Designing a nanobody against a Paenibacillus phage tail protein

This largely helical site mixes oily side chains with lysines and glutamates. A binder must cover the greasy surface without leaving nearby charges cut off from both water and hydrogen-bond partners.

Target, possibly one domain of the protein: MEQEQMNLIMGIGPELQFSADIKKTIRVGTVKQIKEVNELHNDGLIKIKYSLAIGTPEEKEVATAKWVEILNIICIEGFDKEEFEDSIPELMESAVERFLLGQQGAG

Starting nanobody: EVQLVESGGGLVQAGGSLRLFCAASGFLLISYAIAWLRQAPGKRREWVALISKSGTTDYADSVKDRFTISRDNAKNTVSLQMNSLKPEDTAIYFCARLGFISVSLWGQGTQVTVSS

The predicted pose of the binder on its target:
């Protein structure tokens, strides 16, 4: 309990795996950080959101940069392009969702 | 049986119109982003149009203002209205259910041939 309270004050959320070799600590986002991630994620840019699945090489490169930017905001340790490319998509999707909705299970 | 089935393809003269349909079974299309892609002989598959869960649409530059994607929630179908068709639109057209960064389900495809 005391450690959980200190973690919350310091903005330290859960540790999540992104692959066998990639583990990151997710922020407990401030209002400003949550707004920033929402703007990047929901910027009405349907192409960026789905370019990783169906885009051209150029569109995928732009989308990758945006996703690395998002993951850099949510992960205390940071996140780079190589780590993005080595990460499991479902785990990255889950991490962004957990950040936007608060810590796992908000409880 | 989760699947997507395309229909409505065929032979059409340049300048003509054609409407493709994508019917889903085993899941509701309203719960997913859906895209149409096409693959011409000897070329890579390329996206053409997409519609989000909320109904926001986007199009490849090569088809913008000629193609319209729409969703019919009551029939659980997505359609692609193709107007002012050109020979370069000749391709197999696929409907795809999109995941966050991957395609989660592909249809079998329907052939569209535009003659000059």
């Amino acid at each position: 309990m005391e450690q959980e309270q200190m973690n919350l004050i310091m903005g330290i959320g859960p540790e999540l795996q992104f692959s066998a070799d990639i583990k990151k600590t997710i922020r407990v986002g401030t209002v400003k950080q949550i707004k920033e991630v929402n703007e990047l994620h929901n910027d009405g840019l349907i192409k960026i959101k789905y370019s990783l699945a169906i885009g051209t090489p150029e569109e995928k490169e732009v989308a990758t940069a945006k996703w690395v930017e998002i993951l850099n905001i949510i992960c205390i340790e940071g996140f780079d392009k190589e780590e993005f490319e080595d990460s499991i998509p479902e785990l990255m999707e889950s991490a962004v969702e957990r950040f936007l909705l608060g810590q796992q299970g908000a409880g | 049986e989760v699947q997507l089935v395309e229909s409505g393809g065929g032979l059409v003269q340049a300048g003509g119109s054609l409407r493709l349909f994508c019917a889903a079974s085993g899941f509701l299309l309203i719960s997913y982003a859906i895209a149409w892609l096409r693959q011409a002989p000897g070329k890579r598959r390329e996206w053409v149009a997409l519609i989000s869960k909320s109904g926001t649409t986007d199009y490849a530059d090569s088809v913008k203002d000629r193609f319209t994607i729409s969703r019919d929630n009551a029939k659980n179908t997505v359609s692609l209205q193709m107007n002012s068709l050109k020979p370069e639109d000749t391709a197999i057209y696929f409907c795809a259910r999109l995941g966050f960064i991957s395609v989660s389900l592909w249809g079998q495809g329907t052939q569209v041939t535009v003659s000059s």

All structures and outcomes here are computed predictions, with no laboratory measurement behind them. Numbering is sequential along each chain, not an antibody scheme. Mutations are always in the nanobody, and each candidate is built from and compared with the baseline, the best design so far.

1. Q: In the CDR3 loop, Gly99 grazes target Tyr50 and Glu93, while Phe100 packs against target Lys49, Trp67 and Glu93, its backbone hydrogen-bonding to Glu93. What do Gly99 to Thr and Phe100 to Pro do? A: The candidate is inferior by the score, with no reliable placement. Proline lacks both an aromatic ring and a backbone NH, which may contribute.

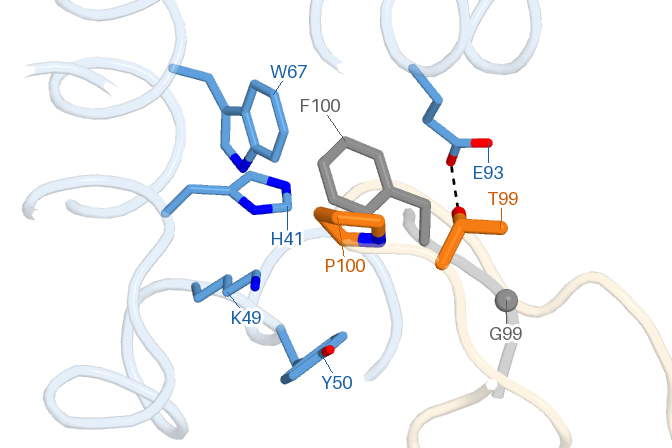
Phe100 to Pro and Gly99 to Thr near target Trp67 and Glu93, with old side chains gray, new ones orange and target residues blue. These views use one predicted model apiece and draw its polar contacts as dashes; some don't hold up in repeat predictions, and the text doesn't count them.

2. Q: Ile101 touches target Leu52 and Pro89. How does Ile101 to Phe fare? A: It is expected to enhance affinity and enters the baseline. The ring additionally reaches target Trp67, Phe84, Met92 and Glu93, probably filling a hydrophobic pocket more completely, and the backbone hydrogen-bonds to Glu93.

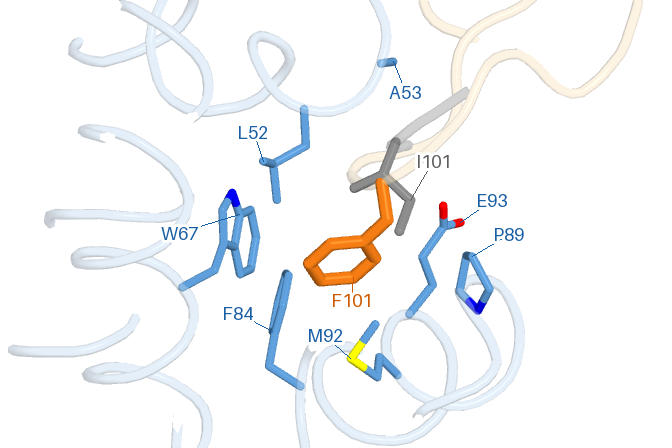
Ile101 to Phe among target Leu52, Trp67, Phe84 and Met92.

3. Q: Phe101 occupies that pocket, and Val103 rests on target Ala53. What about Phe101 to Leu with Val103 to Trp? A: A much weaker binder is expected, and its position is uncertain. Leucine may underfill the pocket, or tryptophan may crowd the helix.

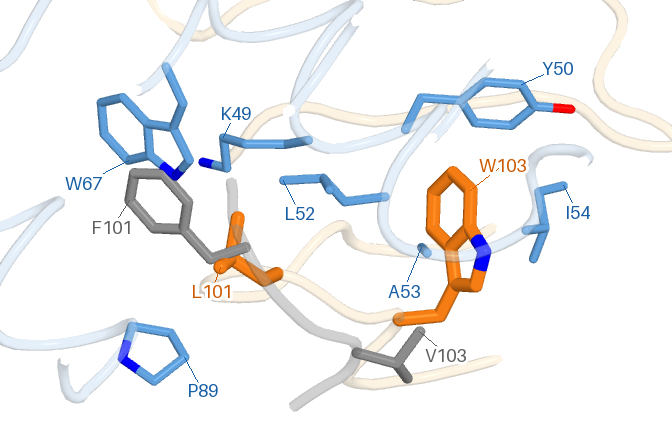
Phe101 to Leu and Val103 to Trp near target Leu52 and Ala53.

4. Q: Asp58, in CDR2, brushes target Ile46 and Lys47. What does Asp58 to Asn change? A: It is expected to reduce affinity. Asn58 makes no lasting contact, and binder Phe100 loses its hydrogen bond. Removing a negative charge near the lysine may be the cause.

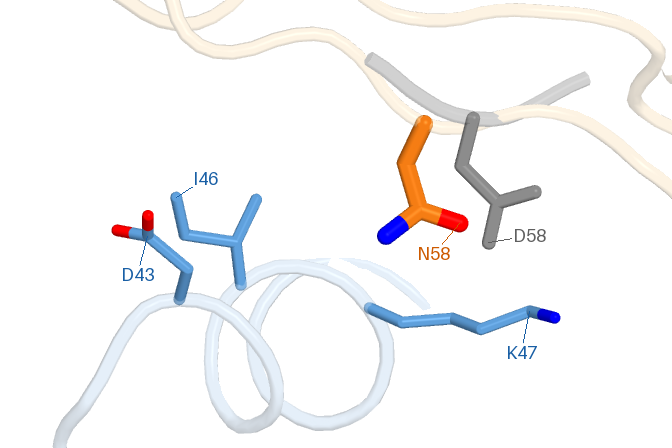
Asp58 to Asn near target Ile46 and Lys47.

5. Q: Asp58 and Gly99 both touch the target only lightly. How do Asp58 to Glu and Gly99 to Gln compare? A: The score is about level, so neither is kept. The longer Glu58 packs against target Leu45, Ile46 and Lys47 and hydrogen-bonds to the Ile46 and Lys47 backbone. Gln99 remains peripheral and might offset that gain.

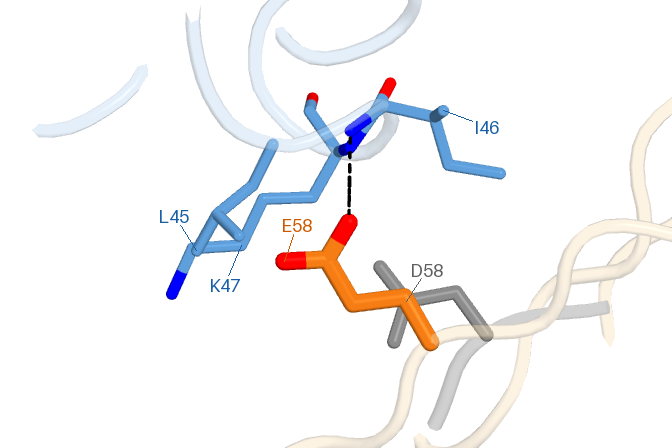
Asp58 to Glu beside target Leu45, Ile46 and Lys47.

6. Q: With Asp58 still skimming target Ile46 and Lys47, what does Asp58 to Tyr do? A: The result is inferior by the score. Tyrosine packs against both, but binder Trp47 and Leu50 lose contacts there, suggesting that the ring displaces its neighbours.

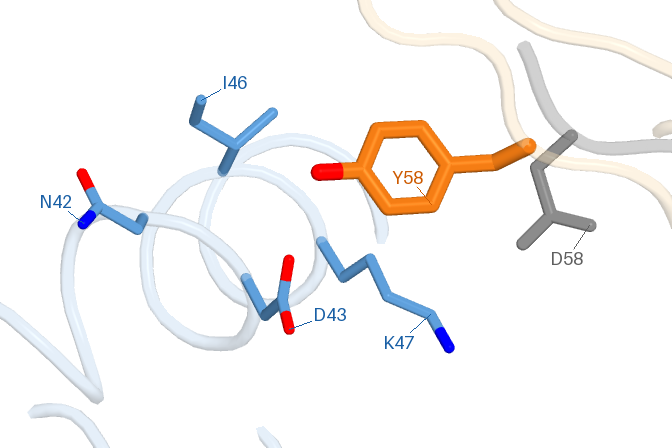
Asp58 to Tyr beside target Ile46 and Lys47.

7. Q: Ser52 hydrogen-bonds to target Asp43, and Asp58 lies near target Lys47. What follows from Ser52 to Asp with Asp58 to Glu? A: A stronger binder is expected, and both mutations carry forward. Asp52 packs against target Ile46, while Glu58 forms the backbone hydrogen bonds seen in candidate 5. Glutamate's reach plausibly helps, although neither mutation is tested alone.

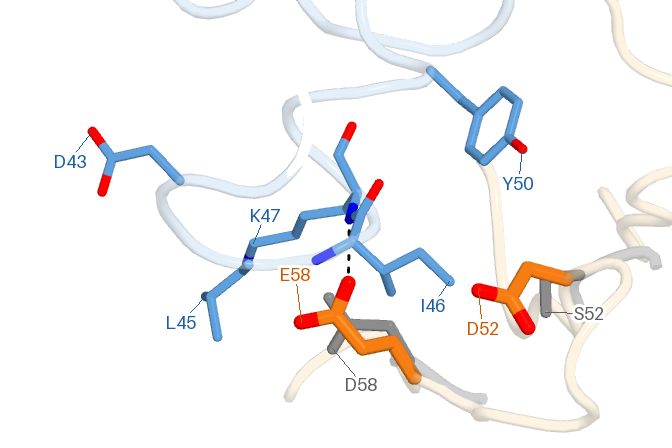
Ser52 to Asp and Asp58 to Glu near target Asp43, Ile46 and Lys47.

8. Q: Asp52 touches target Ile46, Leu98 touches target Tyr50 and Ile54, and Phe100 and Phe101 flank target Trp67. What about Asp52 to Asn, Leu98 to Lys, Phe100 to Ile and Phe101 to Met? A: Predicted affinity falls sharply, and no dependable complex emerges. Losing both rings while putting a charge on an oily patch probably undermines the core.

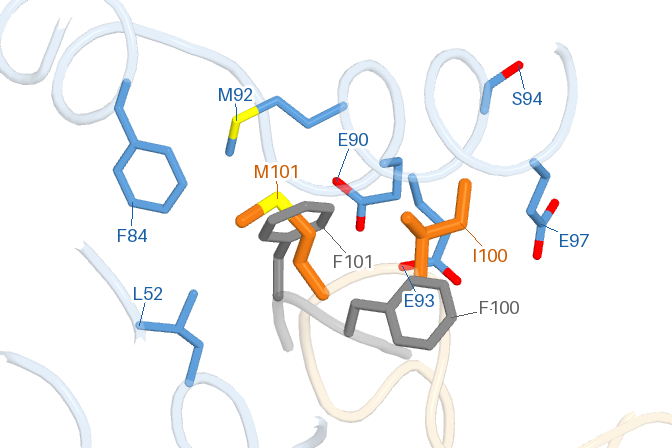
Phe100 to Ile and Phe101 to Met, overlaid on the baseline pose near target Leu52, Phe84 and Glu93.

9. Q: Ala33 and Gly99 adjoin target Tyr50, Phe100 meets target Trp67, and Val103 meets target Ala53. How do Ala33 to Phe, Gly99 to Asp, Phe100 to Tyr and Val103 to Pro fare? A: They are far inferior by the score, with no settled pose. Crowding at Tyr50 or repulsion from target Glu93 could contribute.

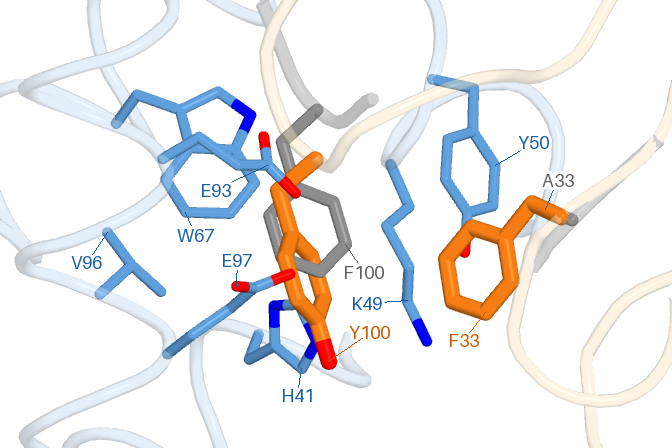
Phe100 to Tyr and Ala33 to Phe, overlaid on the baseline pose near target Tyr50 and Trp67.

10. Q: Leu98 spans target Tyr50 and Ile54, and Phe100 lies against target His41, Lys49, Tyr50, Trp67, Glu93 and Val96. What do Leu98 to Pro and Phe100 to Trp do? A: They are expected to reduce affinity. Tryptophan keeps those partners and adds target Glu97, but proline loses Ile54, which may outweigh the gain.

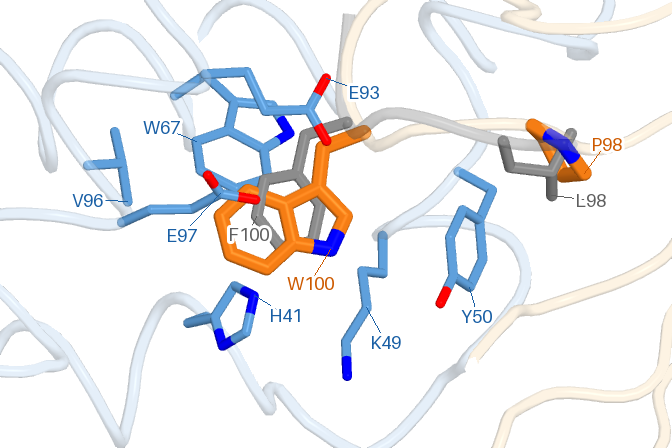
Phe100 to Trp and Leu98 to Pro near target Tyr50, Trp67 and Glu97.

11. Q: Gly99 makes glancing contact with target Tyr50, Ala53 and Glu93. What does Gly99 to Gln do alone? A: A far weaker binder is expected. Glutamine finds no steady partner, binder Leu50 leaves target Ile46 and Lys47, and binder Glu58 loses a hydrogen bond. The added side chain seems to shift the nanobody.

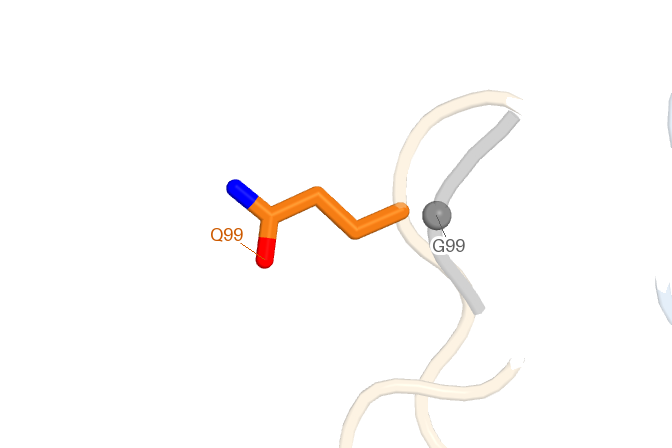
Gly99 to Gln, with the earlier binder overlaid on the new pose.

12. Q: Lys53 has no persistent target contact. What comes of Lys53 to Pro? A: The score is essentially unchanged, and the baseline stays. Proline just brushes target Tyr50, consistent with a peripheral position.

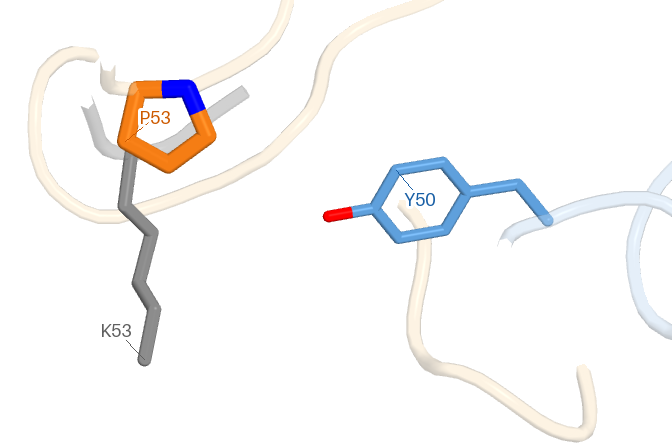
Lys53 to Pro near target Tyr50.

13. Q: Phe101 sits in its pocket, now also touching target Val96. What does Phe101 to Ile do here? A: It is inferior by the score. Isoleucine keeps most partners, but both it and binder Phe100 lose Val96. The smaller side chain probably fits less snugly.

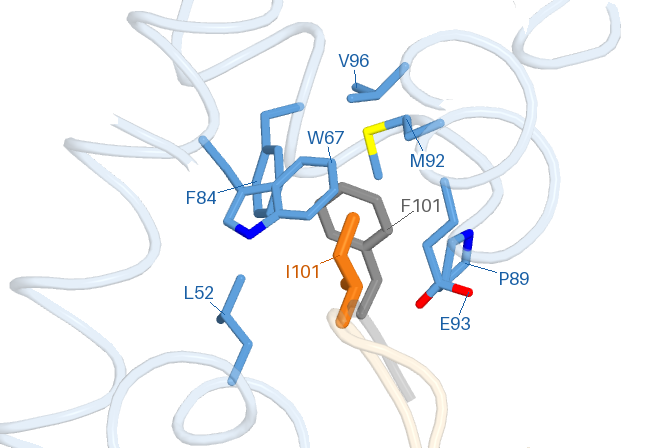
Phe101 to Ile among target Leu52, Phe84 and Val96.

14. Q: Thr56 and Glu58 contact target Ile46, while Gly99 and Phe100 adjoin target Tyr50 and Glu93. What about Thr56 to Ser, Glu58 to Asp, Gly99 to Thr and Phe100 to Pro? A: They are expected to reduce affinity greatly. Asp58 retains only target Lys47, and Pro100 only Tyr50 and Glu93, without the hydrogen bond. Both patches apparently loosen.

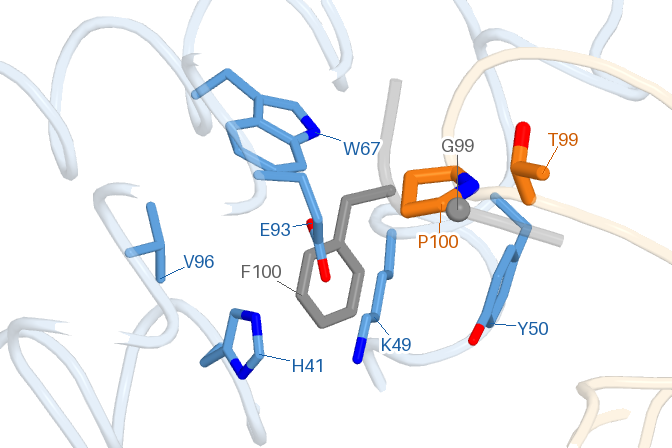
Phe100 to Pro and Gly99 to Thr near target Tyr50, Trp67 and Glu93.

15. Q: Leu50 and Glu58 meet target Ile46 and Lys47, while Leu98 and Phe100 meet target Tyr50. How do Leu50 to Val, Glu58 to Arg, Leu98 to Arg and Phe100 to Val compare? A: The candidate is far inferior by the score and cannot be placed reliably. Lost hydrophobic bulk and positive charge near the lysine are plausible causes.

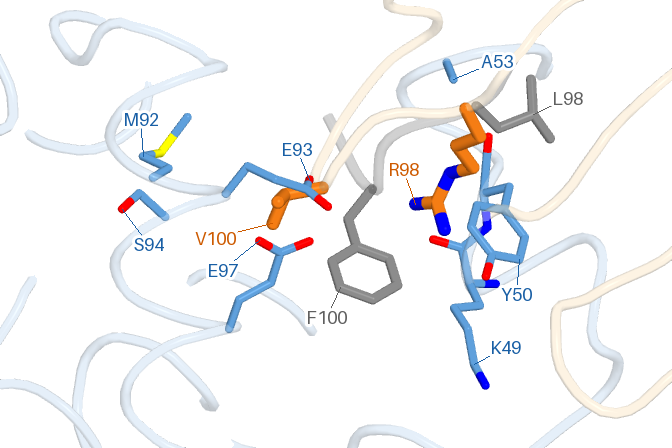
Phe100 to Val and Leu98 to Arg, overlaid on the baseline pose near target Lys49 and Tyr50.

16. Q: Leu50 and Glu58 adjoin target Lys47, and Gly99 and Phe100 adjoin target Glu93. What do Leu50 to Arg, Glu58 to Arg, Gly99 to Ser and Phe100 to Leu produce? A: A much weaker binder is expected, with no trustworthy pose. The arginines may repel Lys47, though the missing ring could matter too.

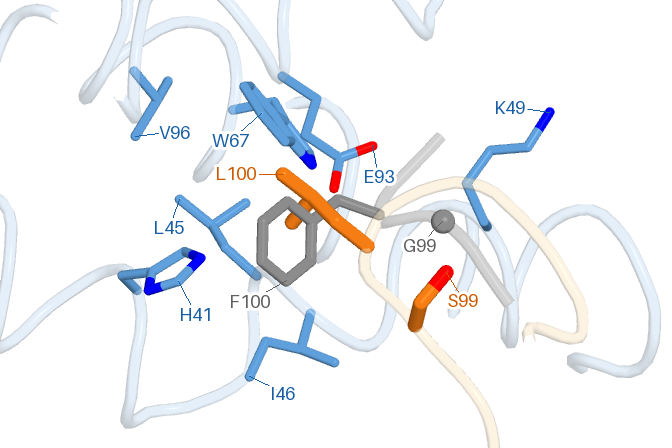
Phe100 to Leu and Gly99 to Ser near target Lys49, Trp67 and Glu93.

17. Q: Glu58 bonds to the target backbone, Leu98 and Gly99 border target Tyr50, and Phe101 fills the pocket. What about Glu58 to Asp, Leu98 to Ser, Gly99 to Ala and Phe101 to Tyr? A: The result is far inferior by the score, and the docking is unresolved. Polar groups replacing oily contacts may be responsible.

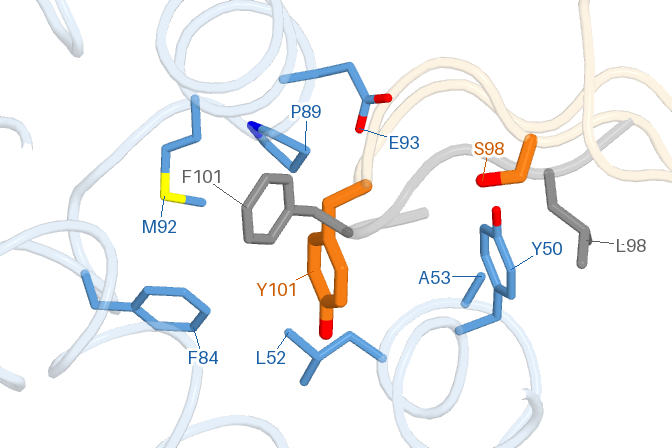
Phe101 to Tyr and Leu98 to Ser, overlaid on the baseline pose near target Tyr50, Leu52 and Phe84.

18. Q: Ser31 and Lys53 lack steady contacts, Gly99 grazes target Glu93, and Ser102 grazes target Ala53 and Pro89. What follows from Ser31 to Gly, Lys53 to Pro, Gly99 to Gln and Ser102 to Tyr? A: They are expected to enhance affinity, and all join the baseline. Tyr102 packs against target Pro89, Glu90 and Glu93, and Gln99 hydrogen-bonds to Glu93. Given candidate 11, glutamine seems to need support, perhaps from Tyr102, but no mutation can take sole credit.

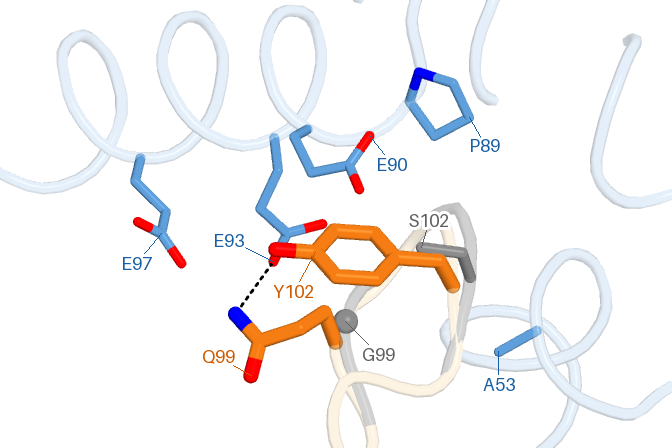
Ser102 to Tyr and Gly99 to Gln near target Pro89, Glu90 and Glu93.

19. Q: Phe101 is enclosed by target residues including Leu52, Trp67, Phe84 and Met92. What does Phe101 to Tyr do alone? A: It is expected to reduce affinity sharply. Tyr101 keeps only target Leu52 and Pro89, and the backbone hydrogen bonds from positions 100 and 101 to target Glu93 disappear. The oily pocket probably cannot accommodate a hydroxyl.

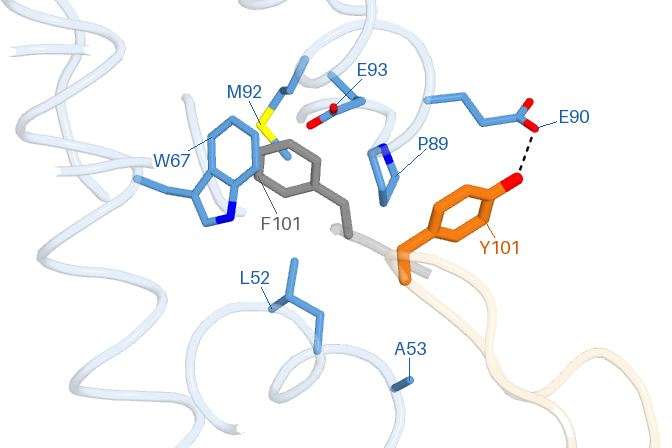
Phe101 to Tyr near target Leu52, Trp67 and Pro89.

Candidate 18 is the best overall, far superior to the start by the score and with a confidently modelled interface: EVQLVESGGGLVQAGGSLRLFCAASGFLLIGYAIAWLRQAPGKRREWVALIDPSGTTEYADSVKDRFTISRDNAKNTVSLQMNSLKPEDTAIYFCARLQFFYVSLWGQGTQVTVSS

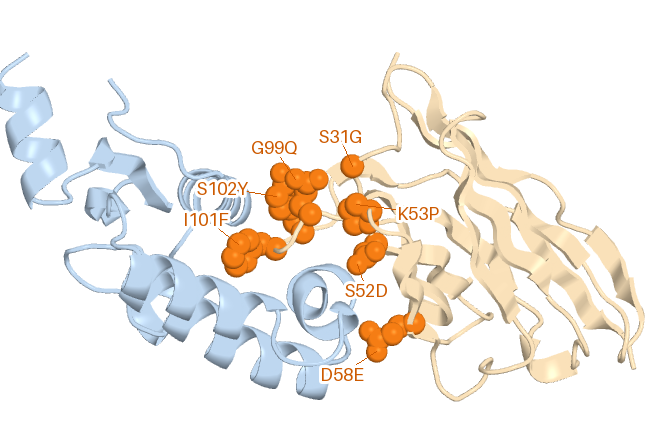
The final complex, target pale blue and nanobody pale orange, with mutated side chains as orange spheres.

For this target, the predictions favor neighbouring aromatic rings in CDR3: phenylalanine at 101 in the pocket of target Leu52, Trp67, Phe84 and Met92, and phenylalanine at 100 against target Lys49, Tyr50 and Trp67. Both backbones hydrogen-bond to target Glu93. The best design adds Gln99 and Tyr102 around that glutamate and keeps the hydrophobic Leu98 on target Tyr50 and Ile54. In CDR2, the predictions favor Leu50 on target Ile46, with Asp52 alongside and a Glu58 long enough to bond to the Ile46 and Lys47 backbone.

They disfavor tyrosine or isoleucine at 101, asparagine or tyrosine at 58, and glutamine at 99 introduced alone. Nonaromatic replacements at 100, polar residues at 98 and arginine near target Lys47 also look unfavorable, though these appear only alongside other mutations.